The target, a bacterial PIN domain-containing protein, poses a mixed chemical problem. The site runs across helices and loops where hydrophobic side chains lie among charged ones, so a binder must cover oily surface without stranding charges away from water.

Target sequence: MQRSVYLDSTIPSYLFDERTGIQTYVEVTKKWWEEERQHFDIWLSEATIAELSQGNYPNKDQIITCVSNIQILPPDDQIANIVQVYLENYLMPRGLTGDALHLAYASYYKIDFLLTWNCNHLANANKKQHIRIINTRMNLFTPEIVTPLELFTEIHDDY

Starting antibody Fv: VH: EVKLQESGGGLVQPGGSMKLSCVASGFSSFVSLMSWVRQSPEKGLEWVAEILRILRTLATHYAESVKGKFIISRDDSKSRLYLQMNSLRAEDTGIYYCVLWISGFDEGTYWGQGTSVTVSS VL: DIQLTQSPAFMAASPGEKVTITCSVSSSINPEFLHWYQQKSETSPKPWIYGAFKLYSGVPVRFSGSGSGTSYSLTISSMEAEDAATYYCQQDRSLPSTFGGGTKLEIK

All structures and changes in binding here are computed, and none has been measured. H: and L: mark the antibody's heavy and light chains, each numbered sequentially, and residues without a prefix belong to the target.

Q: Rank H:phenylalanine 30 to isoleucine plus H:glycine 104 to phenylalanine against the starting design: which is predicted to bind more strongly?

A: The variant is predicted to be stronger and becomes the best design so far. In CDR-H1, H:Phe30 made a backbone hydrogen bond to Gln54, whereas H:Ile30 lies against the helix bearing Glu46, Ala47 and Ala50. In CDR-H3, H:Gly104 only grazed Glu51, while H:Phe104 covers Glu51 and Gln54. Added nonpolar contact plausibly helps, though neither mutation can take sole credit.

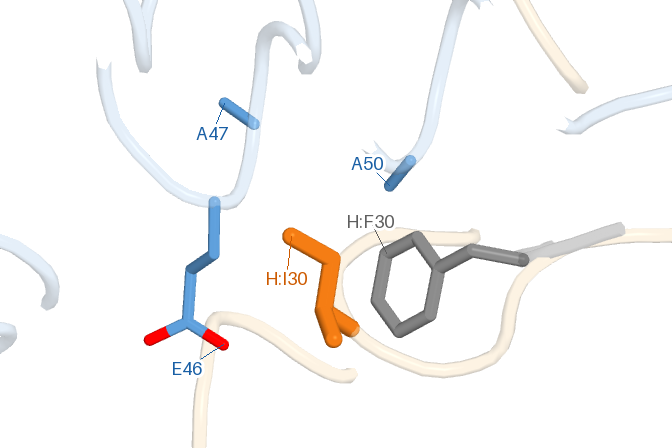
H:Phe30 to Ile near Glu46, Ala47 and Ala50, with the old binder overlaid on the new pose (old side chain gray, new orange, target blue). In every panel, a dashed line is a polar contact in that particular model; some don't hold up in repeat predictions, and the text doesn't count them.

Q: Does combining H:arginine 56 to glutamine, H:threonine 57 to valine and L:serine 94 to phenylalanine weaken predicted binding?

A: Yes, the prediction is much weaker. Neutral H:Gln56 cannot keep the arginine's salt bridge from CDR-H2 to Asp77, a likely cost. H:Val57 rests on Ala80 as threonine did. In CDR-L3, L:Phe94 makes fuller contact with Tyr90, but L:Glu32 loses its hydrogen bond to His121.

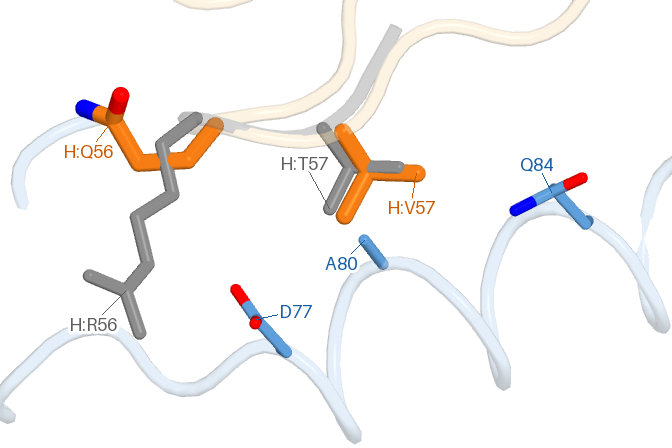
H:Thr57 to Val and H:Arg56 to Gln, with Asp77, Ala80 and Gln84.

Q: Can I order H:threonine 57 to valine with L:serine 94 to aspartate without an expected loss of binding?

A: Yes, predicted binding holds steady, though the pair is not adopted. H:Val57 reaches Asp77 as well as Ala80, and L:Asp94, like serine, hardly meets Tyr90. Valine seems tolerated, which points to the other two mutations for the previous step's loss.

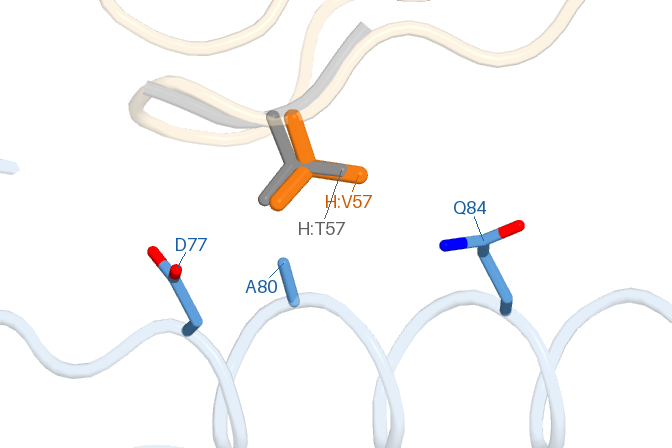
H:Thr57 to Val, with Asp77, Ala80 and Gln84.

Q: Would L:lysine 54 to arginine with L:serine 94 to tryptophan outcompete the best design so far?

A: No, it is predicted to lose. Arginine keeps the charge in CDR-L2 but drops the lysine's hydrogen bond to Asn120. L:Trp94 leans on Tyr90, and the L:Glu32 bond to His121 disappears, as it did with L:Phe94. The extra aromatic contact apparently fails to compensate.

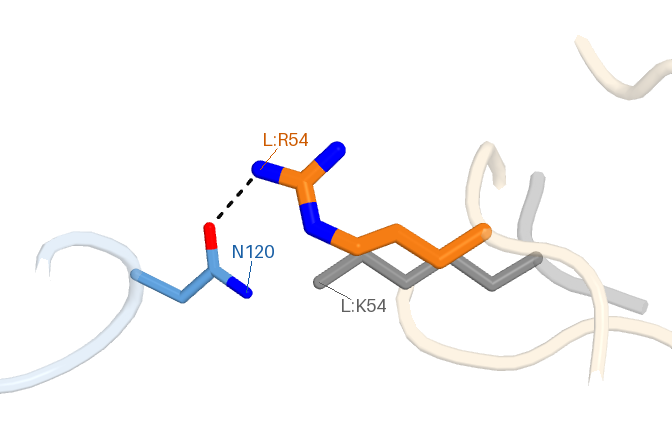
L:Lys54 to Arg, with Asn120.

Q: Briefly: H:isoleucine 54 to histidine plus L:leucine 95 to aspartate, and binding?

A: The pair greatly impairs predicted binding. H:Ile54 sat on Ala80 and Val83, and L:Leu95 lay along Arg94. Both replacements are more polar and may suit those surfaces poorly, but the variant cannot be placed reliably, so its contacts are unknown.

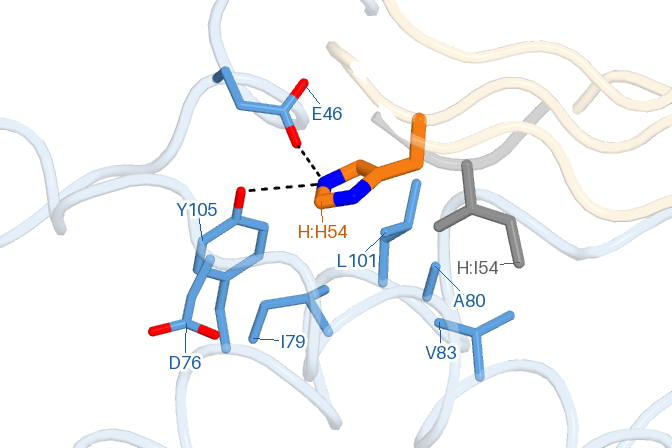
H:Ile54 to His, with target residues including Ile79, Ala80 and Val83.

Q: Is a variant with H:phenylalanine 27 to threonine, H:phenylalanine 104 to leucine and H:phenylalanine 105 to tyrosine expected to bind less well?

A: Yes, less well in the model. H:Thr27 gives up a faint touch on Gln54, H:Leu104 keeps Glu51 but loses Gln54, and H:Tyr105 does not hold the phenylalanine's contacts with Ser13 and Tyr57. H:Ile30 also leaves Ala47. Thinner packing may explain the decline.

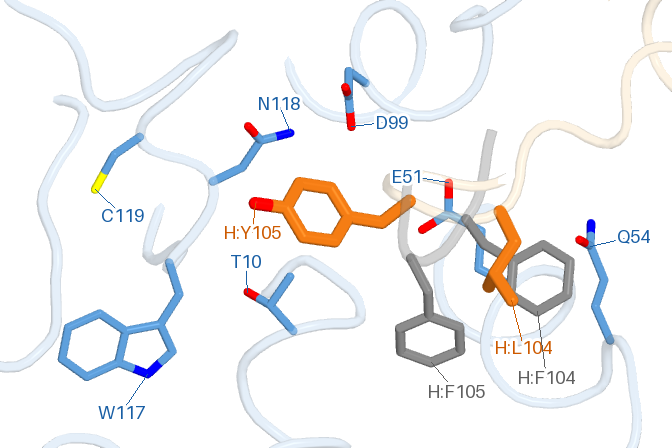
H:Phe105 to Tyr and H:Phe104 to Leu, with target residues including Glu51 and Gln54.

Q: Rank H:isoleucine 102 to leucine, H:phenylalanine 105 to aspartate and L:arginine 93 to tyrosine, together, against the best design so far.

A: The variant appears stronger in the prediction, and all three are carried forward. H:Leu102 still only brushes Gln54 and Gly95, H:Asp105 abandons Ser13 and Tyr57, and L:Tyr93 takes over the contact with Tyr90. The gain may lie next door: H:Ser103 adds a backbone hydrogen bond with Thr97, and H:Phe104 reaches Ala47 and His102. The L:Glu32 bond to His121 is lost here too, so it seems dispensable.

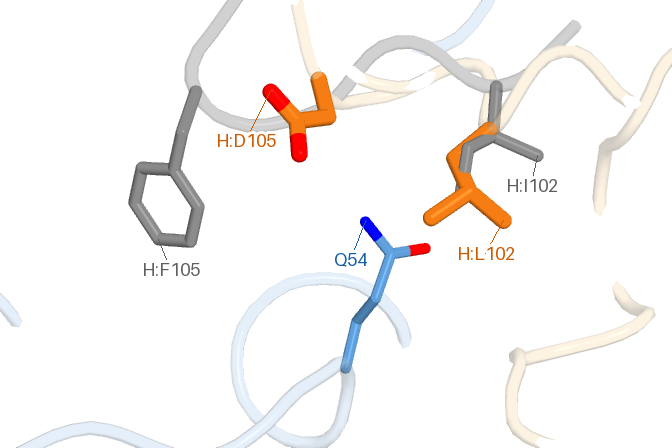
H:Phe105 to Asp and H:Ile102 to Leu near Gln54, with the old binder overlaid on the new pose.

Q: Does L:serine 94 to aspartate with L:leucine 95 to tryptophan make a weaker binder in the prediction?

A: No, computed binding is about unchanged, and the pair is set aside. L:Asp94 now hydrogen bonds to Tyr90, L:Trp95 lies on Arg94 as leucine did, and L:Asp92 gains a backbone hydrogen bond to Arg94. The contacts do not explain why these additions bring no benefit.

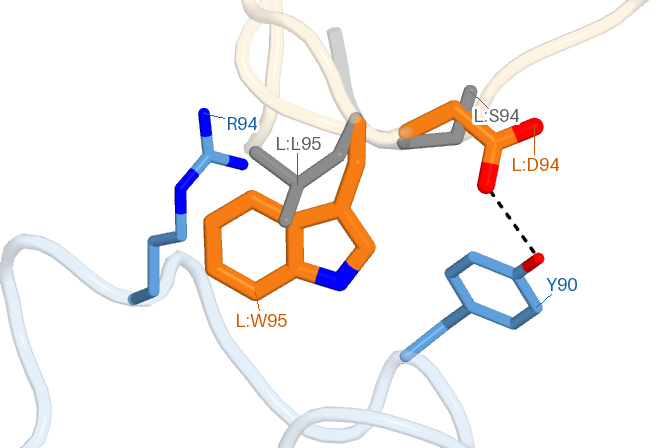
L:Leu95 to Trp and L:Ser94 to Asp, with Tyr90 and Arg94.

Q: Can I order H:leucine 55 to valine with H:serine 103 to arginine without worrying about binding?

A: No, expected binding drops sharply. The shorter H:Val55 keeps Glu46 and Leu101 but loses Ile79. H:Ser103 paired its backbone with Thr97 and Gly98 and made a further hydrogen bond to Thr97. H:Arg103 trades all that for contact with Leu96 and a salt bridge to Asp99. Even with H:Arg56 gaining a bridge to Glu46, charge pairing seems a poor substitute for close fit.

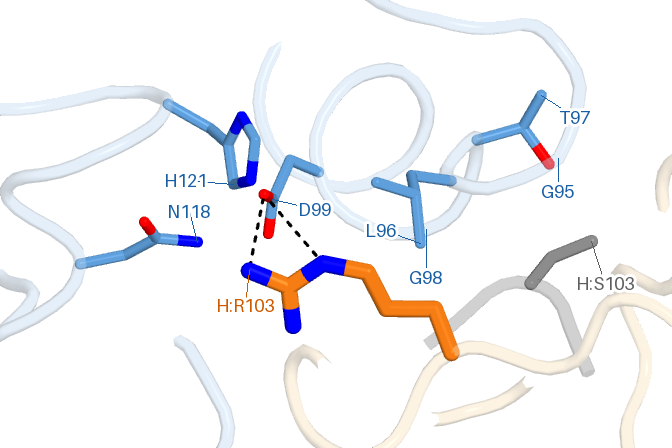
H:Ser103 to Arg, with target residues including Thr97, Gly98 and Asp99.

Q: Would H:valine 31 to isoleucine, H:isoleucine 54 to phenylalanine and H:leucine 55 to methionine together outcompete the best design so far?

A: No, the variant is predicted to lose heavily. The original residues covered a largely nonpolar patch including Ile79, Ala80, Val83 and Leu101. Larger or longer replacements might crowd it, but without a trustworthy pose that remains a guess.

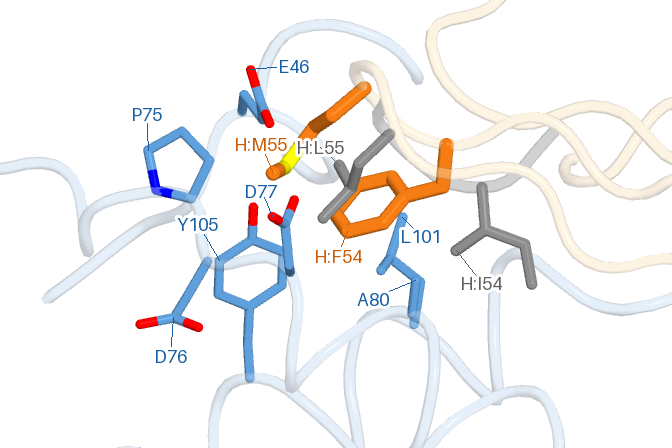
H:Ile54 to Phe and H:Leu55 to Met, with target residues including Ala80, Leu101 and Tyr105.

Q: Briefly: H:valine 31 to leucine plus H:threonine 57 to valine, and binding?

A: The pair improves predicted binding and is kept. H:Val31 touched Leu101, and the longer leucine also reaches Thr97. H:Val57 adds Asp77 to its Ala80 contact, and H:Arg56 settles against Asp77, although H:Phe104 leaves His102. H:Val57 brought no gain in an earlier pairing, which hints at the leucine without isolating it.

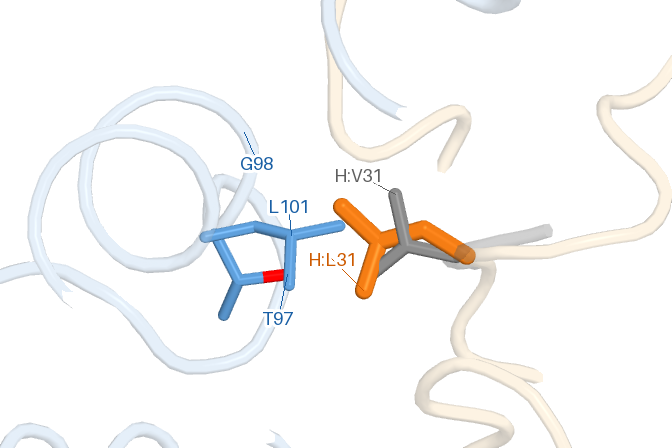
H:Val31 to Leu, with Thr97, Gly98 and Leu101.

Q: Is a variant with H:serine 103 to valine and H:phenylalanine 104 to leucine predicted to bind less well?

A: Yes, far less well by prediction. H:Val103, lacking a hydroxyl, keeps the backbone bond to Gly98 but loses both hydrogen bonds to Thr97. H:Leu104 retains Ala50 and Glu51 but misses Ala47 and Gly98. Both changes plausibly loosen the hold of CDR-H3.

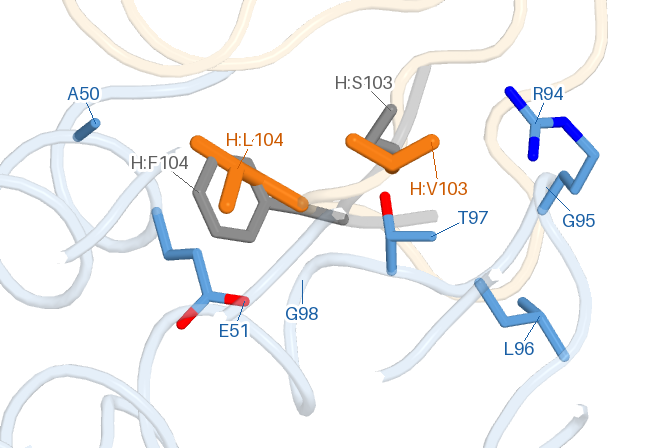
H:Phe104 to Leu and H:Ser103 to Val, with target residues including Ala50, Glu51, Thr97 and Gly98.

Q: Which is predicted to bind more strongly, the best design so far or a variant with H:isoleucine 54 to valine, H:serine 103 to tyrosine and L:phenylalanine 33 to histidine?

A: The best design so far, by a wide computed margin. H:Val54 no longer reaches Gln84. H:Tyr103 hydrogen bonds to the Arg94 backbone but forfeits the bonds to Thr97 and Gly98. In CDR-L1, L:His33 keeps Pro93 while losing Tyr90 and Met92. Any of these could contribute.

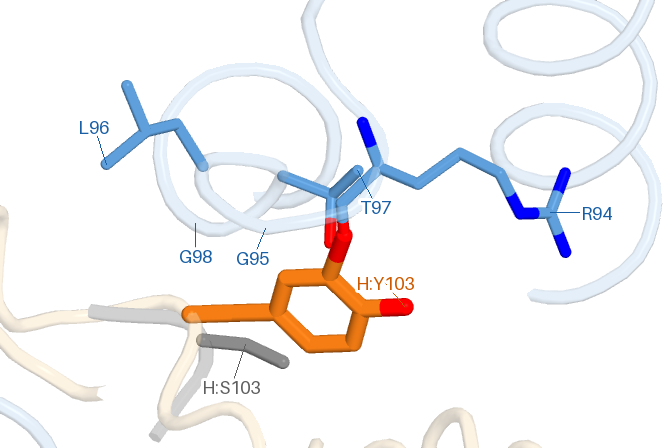
H:Ser103 to Tyr, with the stretch from Arg94 to Gly98.

Q: Does H:isoleucine 54 to phenylalanine with H:phenylalanine 104 to tyrosine weaken computed binding?

A: Yes, markedly in the model. H:Phe54 keeps the isoleucine's contacts and adds Thr97 and Leu101, the very residues H:Leu31 loses, so the ring may displace its neighbor. H:Tyr104 touches Glu51 and Gln54 but leaves Ala47, Ala50 and Gly98, perhaps because its hydroxyl fits poorly there.

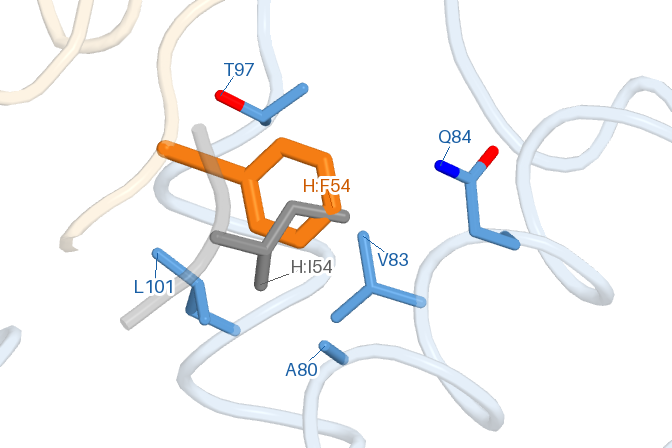
H:Ile54 to Phe, with Ala80, Val83, Gln84, Thr97 and Leu101.

Q: Can I order H:aspartate 105 to glutamate with L:glutamate 32 to asparagine and expect to keep binding?

A: No, a large drop is predicted. H:Glu105 stays peripheral, like aspartate, though H:Ser103 loses its backbone bond with Thr97. The shorter, neutral L:Asn32 gives up the salt bridge to Lys127 and most contact with Pro93. Either disruption could matter.

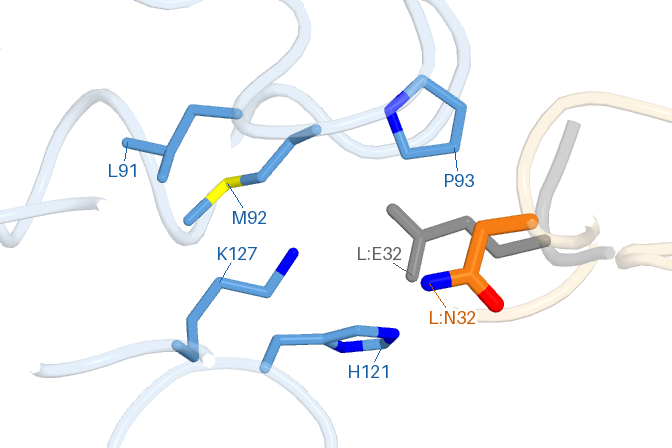
L:Glu32 to Asn, with target residues including Pro93, His121 and Lys127.

The best design overall carries H:Ile30, H:Leu31, H:Val57, H:Leu102, H:Phe104, H:Asp105 and L:Tyr93. It is predicted to bind far better than the start, with a confidently modelled interface.

Final sequence: VH: EVKLQESGGGLVQPGGSMKLSCVASGFSSILSLMSWVRQSPEKGLEWVAEILRILRVLATHYAESVKGKFIISRDDSKSRLYLQMNSLRAEDTGIYYCVLWLSFDDEGTYWGQGTSVTVSS VL: DIQLTQSPAFMAASPGEKVTITCSVSSSINPEFLHWYQQKSETSPKPWIYGAFKLYSGVPVRFSGSGSGTSYSLTISSMEAEDAATYYCQQDYSLPSTFGGGTKLEIK

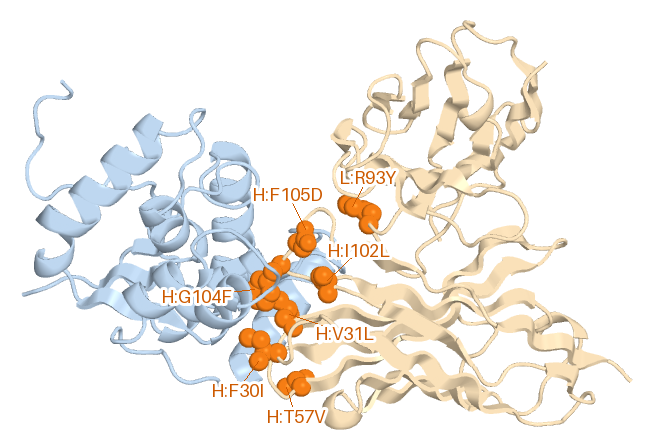
The whole final complex, target pale blue and binder pale orange, with side chains that differ from the start as orange spheres.

Because the mutations came in groups, preferences at single positions are inferences. On the helices, the predictions favor fitted hydrophobic side chains: H:Ile30 and H:Phe104 around Ala50, H:Ile54 on Ala80 and Val83, and H:Leu31 and H:Leu55 on Leu101. Along the target's loop, they favor aromatic L:Phe33 and L:Tyr93 at Tyr90, and a small H:Ser103 hydrogen bonding to Thr97 and Gly98. Salt bridges complete the interface: H:Arg56 to Asp77, L:Glu32 to Lys127 and the untested H:Glu50 to Arg94.

The predictions argue against neutralizing H:Arg56 or L:Glu32, enlarging H:Ser103, reshaping H:Ile54 or H:Leu55, swapping H:Phe104 for leucine or tyrosine, and placing large aromatics at L:Ser94. A new contact seems most useful when it leaves the neighboring packing and backbone hydrogen bonds in place.